The target is the SSB domain of the single-stranded DNA-binding protein from Bordetella bronchiseptica.

Target sequence: VNKVILVGNLGRDPEVRYSPDGAAICNVSIATTSQWKDKASGERREETEWHRVVMYNRLAEIAGEYLKKGRSVYIEGRLKTRKWQDKDTGADRYSTEIVADQMQMLG

Starting minibinder: GKYTEEEARELMERLIEQAEDYLENGASQDAMDDLQDEVMDAFVDHMESEEIDDLYAQFNGIQDEFAAQ

Computed backbone of the complex, before any changes:
Amino acid sequence: VNKVILVGNLGRDPEVRYSPDGAAICNVSIATTSQWKDKASGERREETEWHRVVMYNRLAEIAGEYLKKGRSVYIEGRLKTRKWQDKDTGADRYSTEIVADQMQMLG
Amino acid sequence: GKYTEEEARELMERLIEQAEDYLENGASQDAMDDLQDEVMDAFVDHMESEEIDDLYAQFNGIQDEFAAQ
């Protein structure tokens, strides 16, 4: 199973772009924030992680029309990993994004 | 669209260099997102090009490393 679920907030207003075939494409960065108490120190800890999410077609157009910076969203999708090669070292490198299947705007 | 394939390649190569500078020297997530917007402008009309797709993957990989800092 390849499934990702995120609940988080948009980092900026989305921008919709169109491929030559007319397919809508929308890339967003979604922030998720984890909070916990450090067992050793007793301090409240906070960590924010940014996720690159791509939306296509109808979903992309809805995102562009209705989503704004800071909006809370539910995202359901899958991971997609691409390999690329570092020109300087020849080493294989990898990048991962989330391809959204569903999006719901939250309050 | 907005760029020929050659223009897209040249622009994406410059944006990758800028992203590498951000990774090495530090920058805000907002600054990196600005670069991503420019990359998407160059990328979307040439998604079928293997060379452009490889540059896109390279840029995304730099973003992954940037986010891990």

Every structure and binding outcome described here comes from computational prediction, not from measurement.

Trial 1 makes the binder substitutions Asp30→Tyr, Gln58→Leu and Gln63→Thr. Asp30, on helix 2, forms a salt bridge with target Arg12, while Gln58 and Gln63, on helix 3, rest against target Trp84 and Arg52 respectively. Computed against the starting design, the combination is strongly negative for binding. No reliable bound arrangement emerges, so the loss cannot be traced to any one substitution.

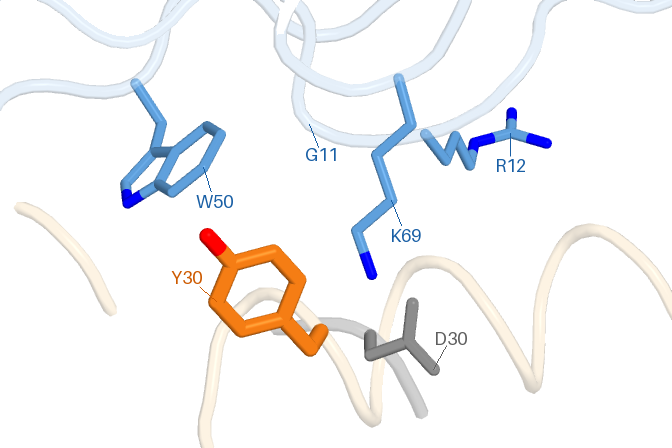
Binder Asp30→Tyr, with the old side chain in gray, the new one in orange, and target Gly11, Arg12, Trp50 and Lys69 in blue. Dashes in these pictures mark polar contacts in a single prediction; a bond that most other predictions lack is treated as absent in the text.

Trial 2 combines Val44→Tyr, Asp53→Glu and Tyr56→Glu. Val44, on helix 2, lies against target Arg17; on helix 3, Asp53 pairs with target Arg82 and Tyr56 leans on it. These substitutions within the binding region are predicted to strongly disfavor binding. The binder can no longer be placed with confidence, leaving no new contacts to interpret.

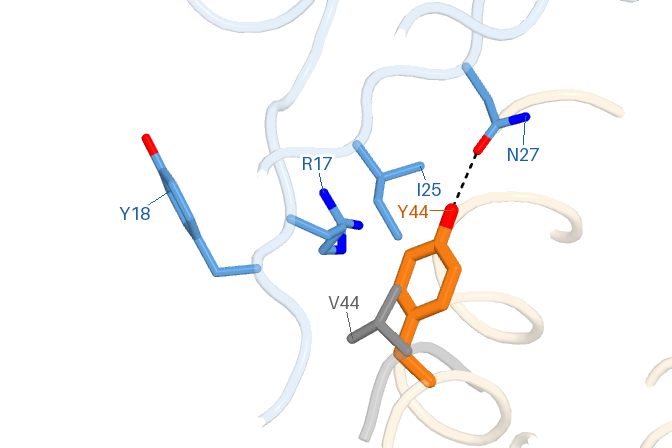
Binder Val44→Tyr with target Arg17, Tyr18, Ile25 and Asn27.

Trial 3 makes Glu50→Asp, at a helix 3 position with no persistent target contact. The model suggests that this leaves affinity slightly higher than before, and the variant becomes the running best. Asp50 also makes no lasting contact, and binder Glu48 now approaches the similarly charged target Asp21. The contacts do not explain this small gain.

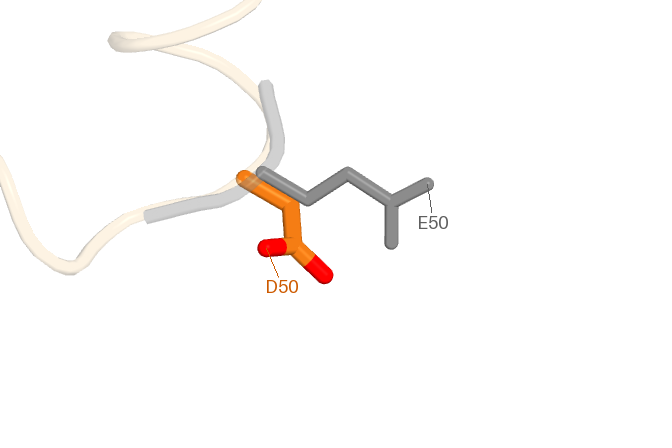
Binder Glu50→Asp, with no target residue near enough to be drawn.

Trial 4 makes Asp37→Phe on helix 2. The aspartate forms salt bridges with target Arg12 and Arg17 and a backbone hydrogen bond with Arg17, while sitting near the target's acidic Glu15. Under this substitution, predicted affinity moves downward. Phe37 keeps the backbone bond and lies against target Arg12 and Glu15, and binder Asp30 switches its salt bridge from target Arg12 to Lys69. A neutral ring probably cannot make up for a carboxylate held between arginines, even though it removes the repulsion from Glu15.

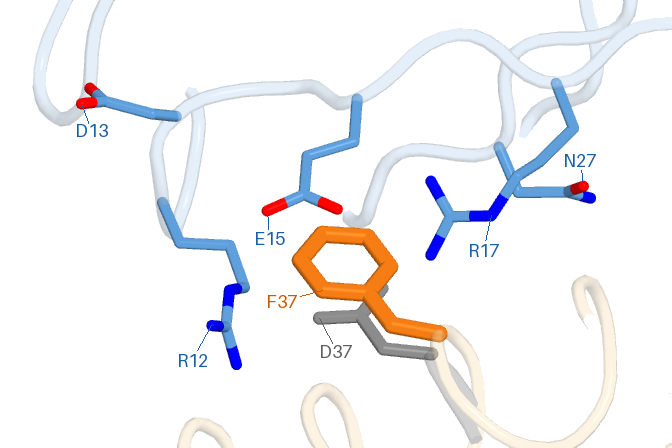
Binder Asp37→Phe with target Arg12, Asp13, Glu15, Arg17 and Asn27.

Trial 5 makes Asp41→Ala, where the helix 2 aspartate forms a salt bridge with target Arg17. Set against the running best, the variant is a weaker predicted binder. Ala41 only grazes Arg17, and binder Asp37 loses its own bridge to that arginine. This suggests that the aspartates, a helical turn apart, hold Arg17 in place together.

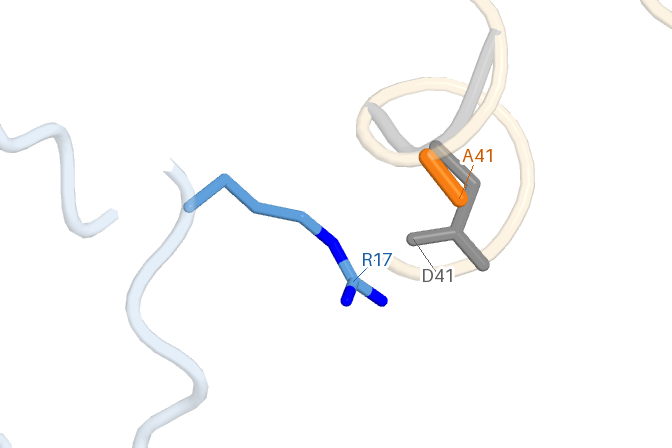
Binder Asp41→Ala with target Arg17.

Trial 6 combines Asp45→Trp, Gln58→Tyr and Gly61→Leu. Asp45, in a loop, brushes target Tyr18 and Pro20. On helix 3, Gln58 rests on target Trp84, and Gly61 lightly contacts target Trp84, Tyr94 and Ser95. With these substitutions present, the binder's hold is expected to loosen greatly. The prediction yields no dependable complex. Every new side chain is larger, so crowding is plausible, but none is tested alone.

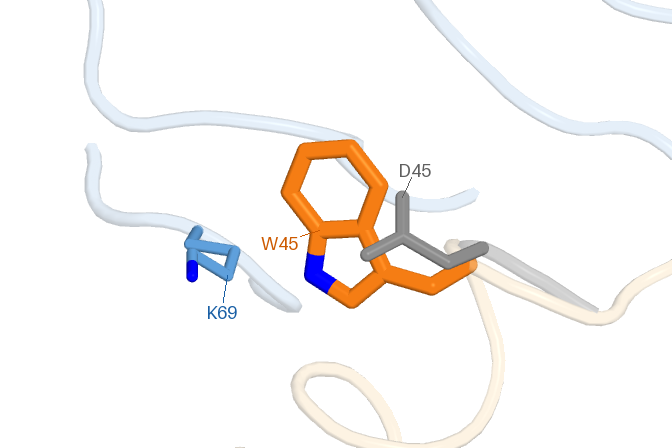
Binder Asp45→Trp with target Lys69, the old binder overlaid on the new pose.

Trial 7 makes Gln29→Arg on helix 2, where the glutamine lies against target Trp50. Computed against the running best, the substitution is strongly positive for binding, and it is carried forward with Asp50. Arg29 still lies against Trp50, and a cation–π attraction between its charged group and the indole ring is a plausible reason for the gain. Distant shifts may contribute too: binder Glu20 and Asp54 gain salt bridges with target Arg93 and Arg82 respectively, although binder Asp30 loses its bridge to target Arg12.

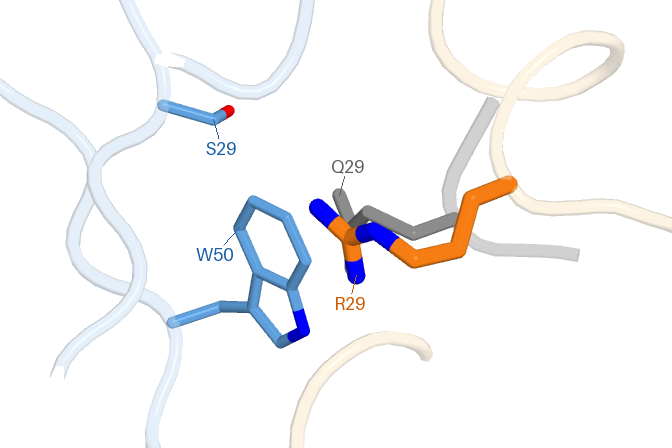
Binder Gln29→Arg with target Ser29 and Trp50.

Trial 8 combines Asp37→Phe, Asp53→Gln and Asn60→Leu. Asp37 engages target Arg17, and Asp53 target Arg82, each through a salt bridge and a backbone hydrogen bond; Asn60, on helix 3, rests against target Arg52. Together these interface substitutions are predicted to strongly disfavor binding. Phe37 lies against target Arg12 and Glu15, Gln53 hydrogen-bonds to Arg82, and Leu60 stays on Arg52. Lost charge pairing is a likely cost, though the individual effects are not separated here.

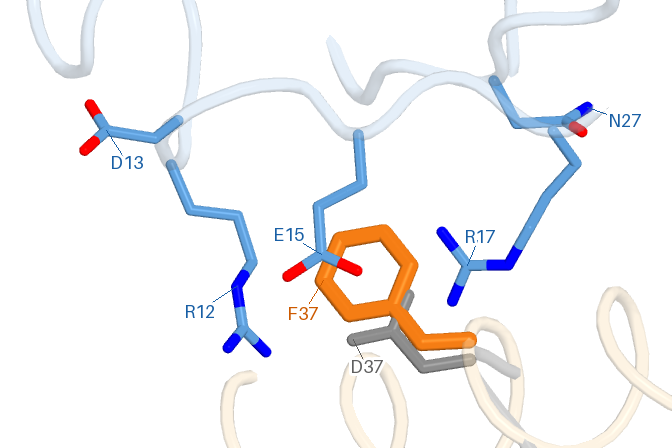
Binder Asp37→Phe with target Arg12, Asp13, Glu15, Arg17 and Asn27.

Trial 9 makes Asp30→Trp, replacing an aspartate that now only skims target Arg12. The model suggests that this leaves affinity far lower than before. Trp30 settles against target Gly11, while the salt bridge from binder Glu20 to target Arg93 and the backbone bond from binder Asp53 to target Arg82 disappear. Since the aspartate made so little contact, the bulky ring may be shifting the whole binder. That would also fit trial 1, which included tyrosine here.

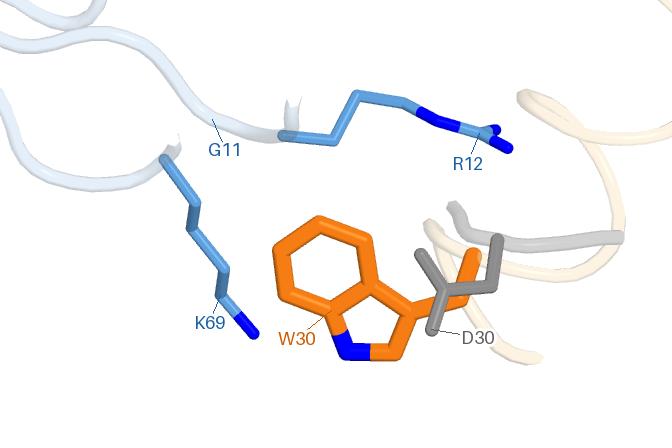
Binder Asp30→Trp with target Gly11, Arg12 and Lys69.

Trial 10 makes Asp37→Phe alone, now in the binder carrying Arg29. Asp37 has a salt bridge and a backbone hydrogen bond with target Arg17 and lies near target Glu15. Under this substitution, computed affinity moves sharply downward. Phe37 again keeps the backbone bond and contacts target Arg12 and Glu15, but cannot form the salt bridge. With losses in both backgrounds, the negative charge appears to matter at this position.

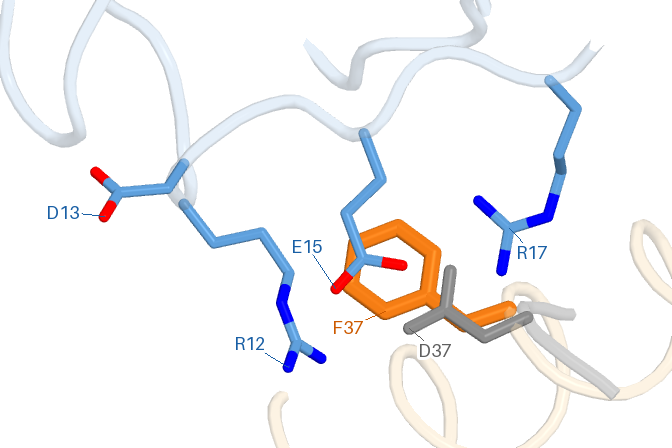
Binder Asp37→Phe with target Arg12, Asp13, Glu15 and Arg17.

Trial 11 makes Ala67→Met near the end of helix 3, where alanine scarcely reaches target Trp50. Set against the running best, the variant is predicted to be a roughly equivalent binder, and it is not kept. Met67 does lie against Trp50, while binder Glu20 loses its bridge to target Arg93. The added hydrophobic contact may be worth little, or may be offset by changes elsewhere.

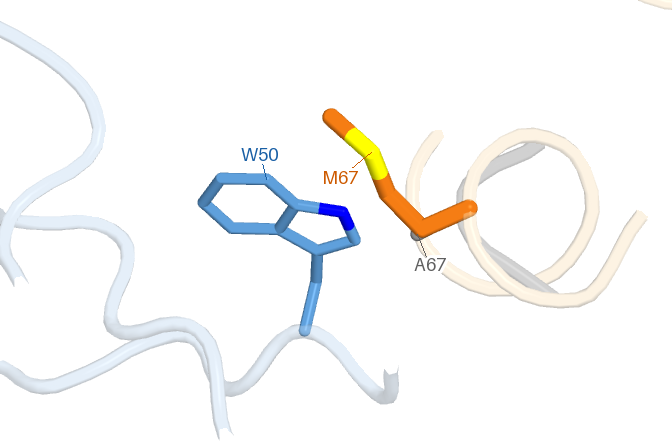
Binder Ala67→Met with target Trp50.

Trial 12 combines Asp41→Phe, Asp53→Gln and Gln58→Tyr. Asp41 and Asp53 form salt bridges with target Arg17 and Arg82 respectively, and Gln58 lies on target Trp84. With these substitutions in place, the modelled hold on the target loosens greatly. No trustworthy pose remains. Removing acidic partners of the arginines is a plausible cause, in line with trial 5, but the added rings could also contribute.

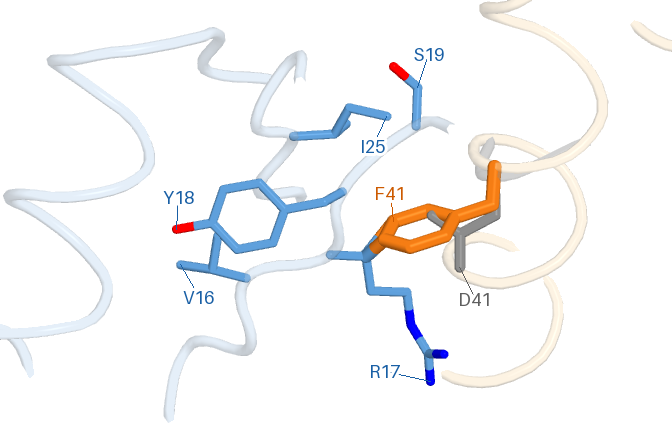
Binder Asp41→Phe with target Val16, Arg17, Tyr18, Ser19 and Ile25, the old binder overlaid on the new pose.

Trial 13 makes Asp64→Asn on helix 3. The aspartate forms a salt bridge with target Arg52 and a hydrogen bond to the backbone of target Thr96. Computed against the running best, the substitution is essentially flat for binding, and Asp64 stays. Asn64 gives up the bridge but keeps the Thr96 bond, and binder Gln36 gains a hydrogen bond to Arg52. The charge seems dispensable here, perhaps because asparagine preserves the shape while Gln36 compensates.

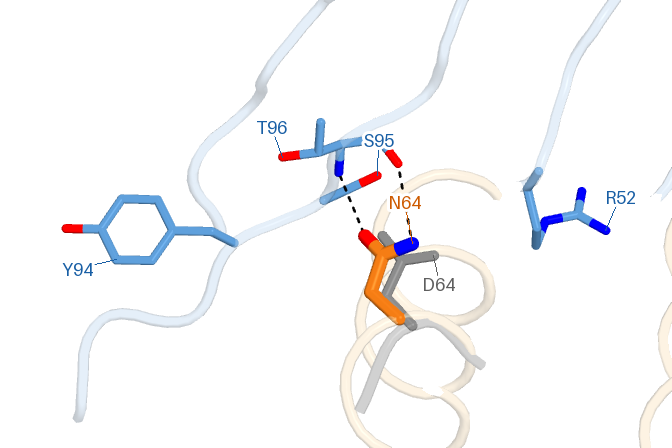
Binder Asp64→Asn with target Arg52, Tyr94, Ser95 and Thr96.

Trial 14 makes Gln63→Tyr, where the glutamine now has only a glancing contact with target Arg52. This substitution within the binding region is predicted to strongly disfavor binding. Tyr63 merely brushes target Ser29 and Arg52, while binder Glu20 loses its bridge to target Arg93 and binder Asp53 its backbone bond to target Arg82. The ring may disturb the fit without gaining close packing, though the local contacts do not explain so large a loss.

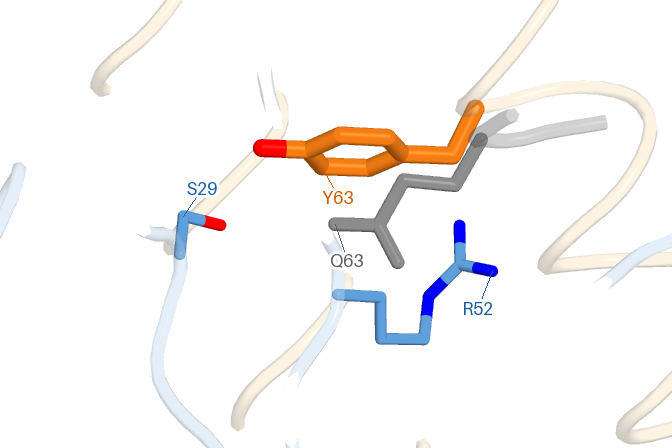
Binder Gln63→Tyr with target Ser29 and Arg52.

Trial 15 combines Asp53→Gln, Asp54→Trp and Ile62→Tyr, all on helix 3. Both aspartates form salt bridges with target Arg82, and Ile62 rests on target Trp84. The model suggests that the combination leaves affinity far lower than before. Gln53 hydrogen-bonds to Arg82, Trp54 lies against target Gln85, and Tyr62 remains on Trp84. Stripping Arg82 of its acidic partners is a likely reason, although no substitution is isolated.

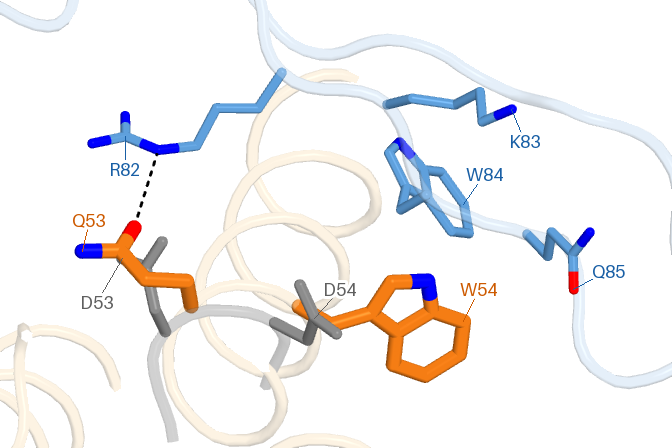
Binder Asp54→Trp and Asp53→Gln with target Arg82, Lys83, Trp84 and Gln85.

Trial 16 combines Phe43→Tyr, Ala57→Val and Gln63→Trp. Phe43, on helix 2, has no lasting target contact; on helix 3, Ala57 sits against target Arg82 and Gln63 grazes target Arg52. Under these substitutions, predicted affinity moves upward, and all three enter the running best. Tyr43 still lacks a stable contact, Val57 reaches target Trp84 as well as Arg82, and Trp63 lies across target Ser29 and Arg52. Binder Asp54 loses its bridge to Arg82. Fuller packing probably underlies the gain, with the indole making closer contact than tyrosine did at position 63, but the credit cannot be divided.

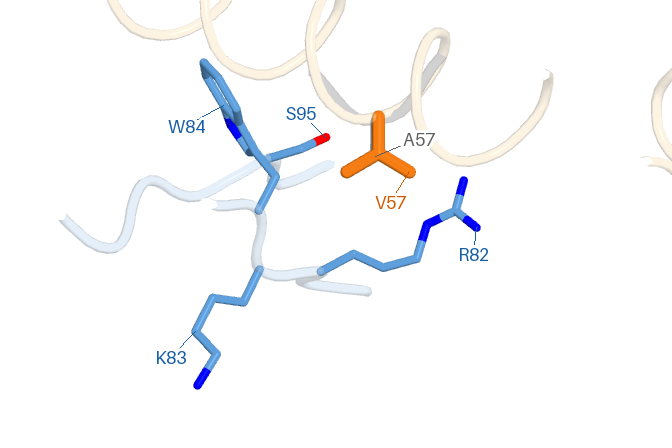
Binder Ala57→Val with target Arg82, Lys83, Trp84 and Ser95.

Trial 17 makes Asp64→Gln, where the aspartate still pairs with target Arg52 and bonds to the backbone of target Thr96. Set against the running best, the variant is a weaker binder in the model. Gln64 keeps the hydrogen bond and presses against Thr96, but has no salt bridge. Asparagine lost the same bridge without a clear penalty, so the extra length may be the problem, although the neighboring binder residue is now Trp63 and that could also matter.

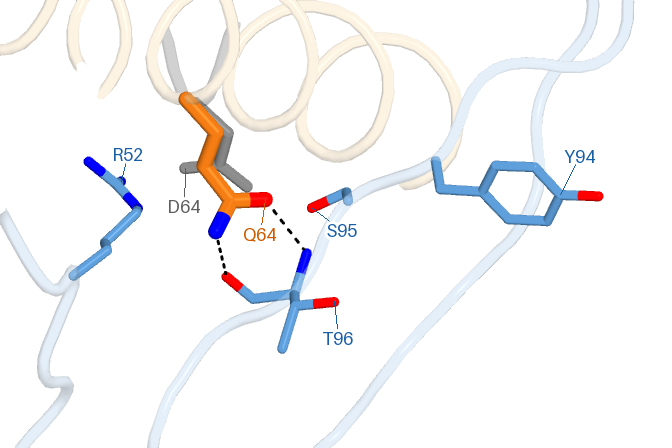
Binder Asp64→Gln with target Arg52, Tyr94, Ser95 and Thr96.

Trial 18 makes Asp33→Glu on helix 2, where the aspartate lies against target Arg12. With this substitution present, the binder's hold is expected to stay about the same, and the running best is unchanged. Glu33 keeps that contact and adds a backbone hydrogen bond with Arg12 and a hydrogen bond to target Ser29. The cost of ordering a longer side chain may cancel what these bonds provide.

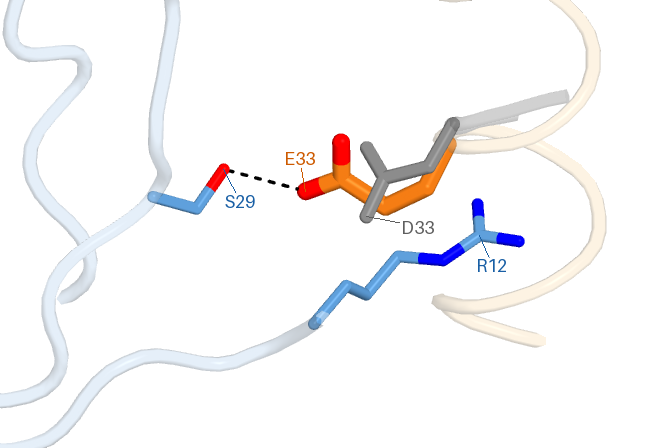
Binder Asp33→Glu with target Arg12 and Ser29.

The best design overall comes from trial 16. It carries Gln29→Arg, Phe43→Tyr, Glu50→Asp, Ala57→Val and Gln63→Trp, has a confidently modelled interface, and is predicted to bind far better than the starting design.

Final sequence: GKYTEEEARELMERLIEQAEDYLENGASRDAMDDLQDEVMDAYVDHMESDEIDDLYVQFNGIWDEFAAQ

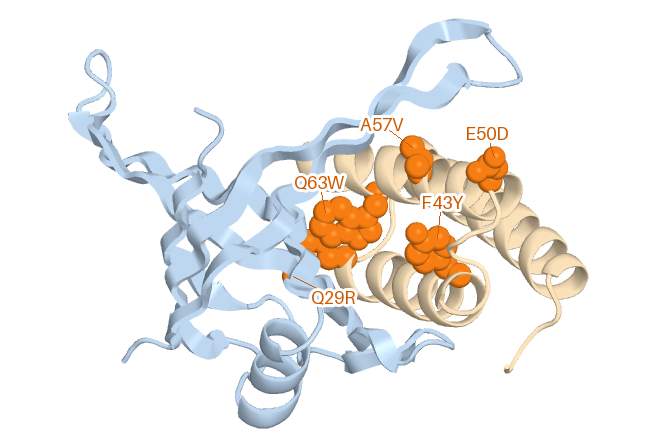
The whole final complex, with the target in pale blue, the binder in pale orange, and the side chains that differ from the start as orange spheres.

Against this target, the predictions favor acidic side chains facing its arginines and close packing on its tryptophans. On binder helix 2, Asp37 and Asp41 are the best-supported acids: both pair with target Arg17, and Asp37 joins binder Asp34 at target Arg12. Arginine at binder position 29, against target Trp50, gives the largest gain from a single substitution. On helix 3, the predictions favor keeping Asp53 opposite target Arg82, though it is only ever replaced alongside other residues. They also favor binder Val57 against target Arg82 and Trp84 and binder Trp63 against target Ser29 and Arg52, as a set with binder Tyr43.

Binder position 64 appears to suit a short polar side chain that bonds to the backbone of target Thr96, with aspartate or asparagine preferred to glutamine. Position 33 accepts either acid, and methionine at 67 brings no clear benefit. The predictions disfavor phenylalanine at 37, alanine at 41, tryptophan at 30 and tyrosine at 63, as well as combinations that strip several acidic partners from the target's arginines. A larger side chain looks most promising where it fills out a light contact while leaving the main charge pairs intact.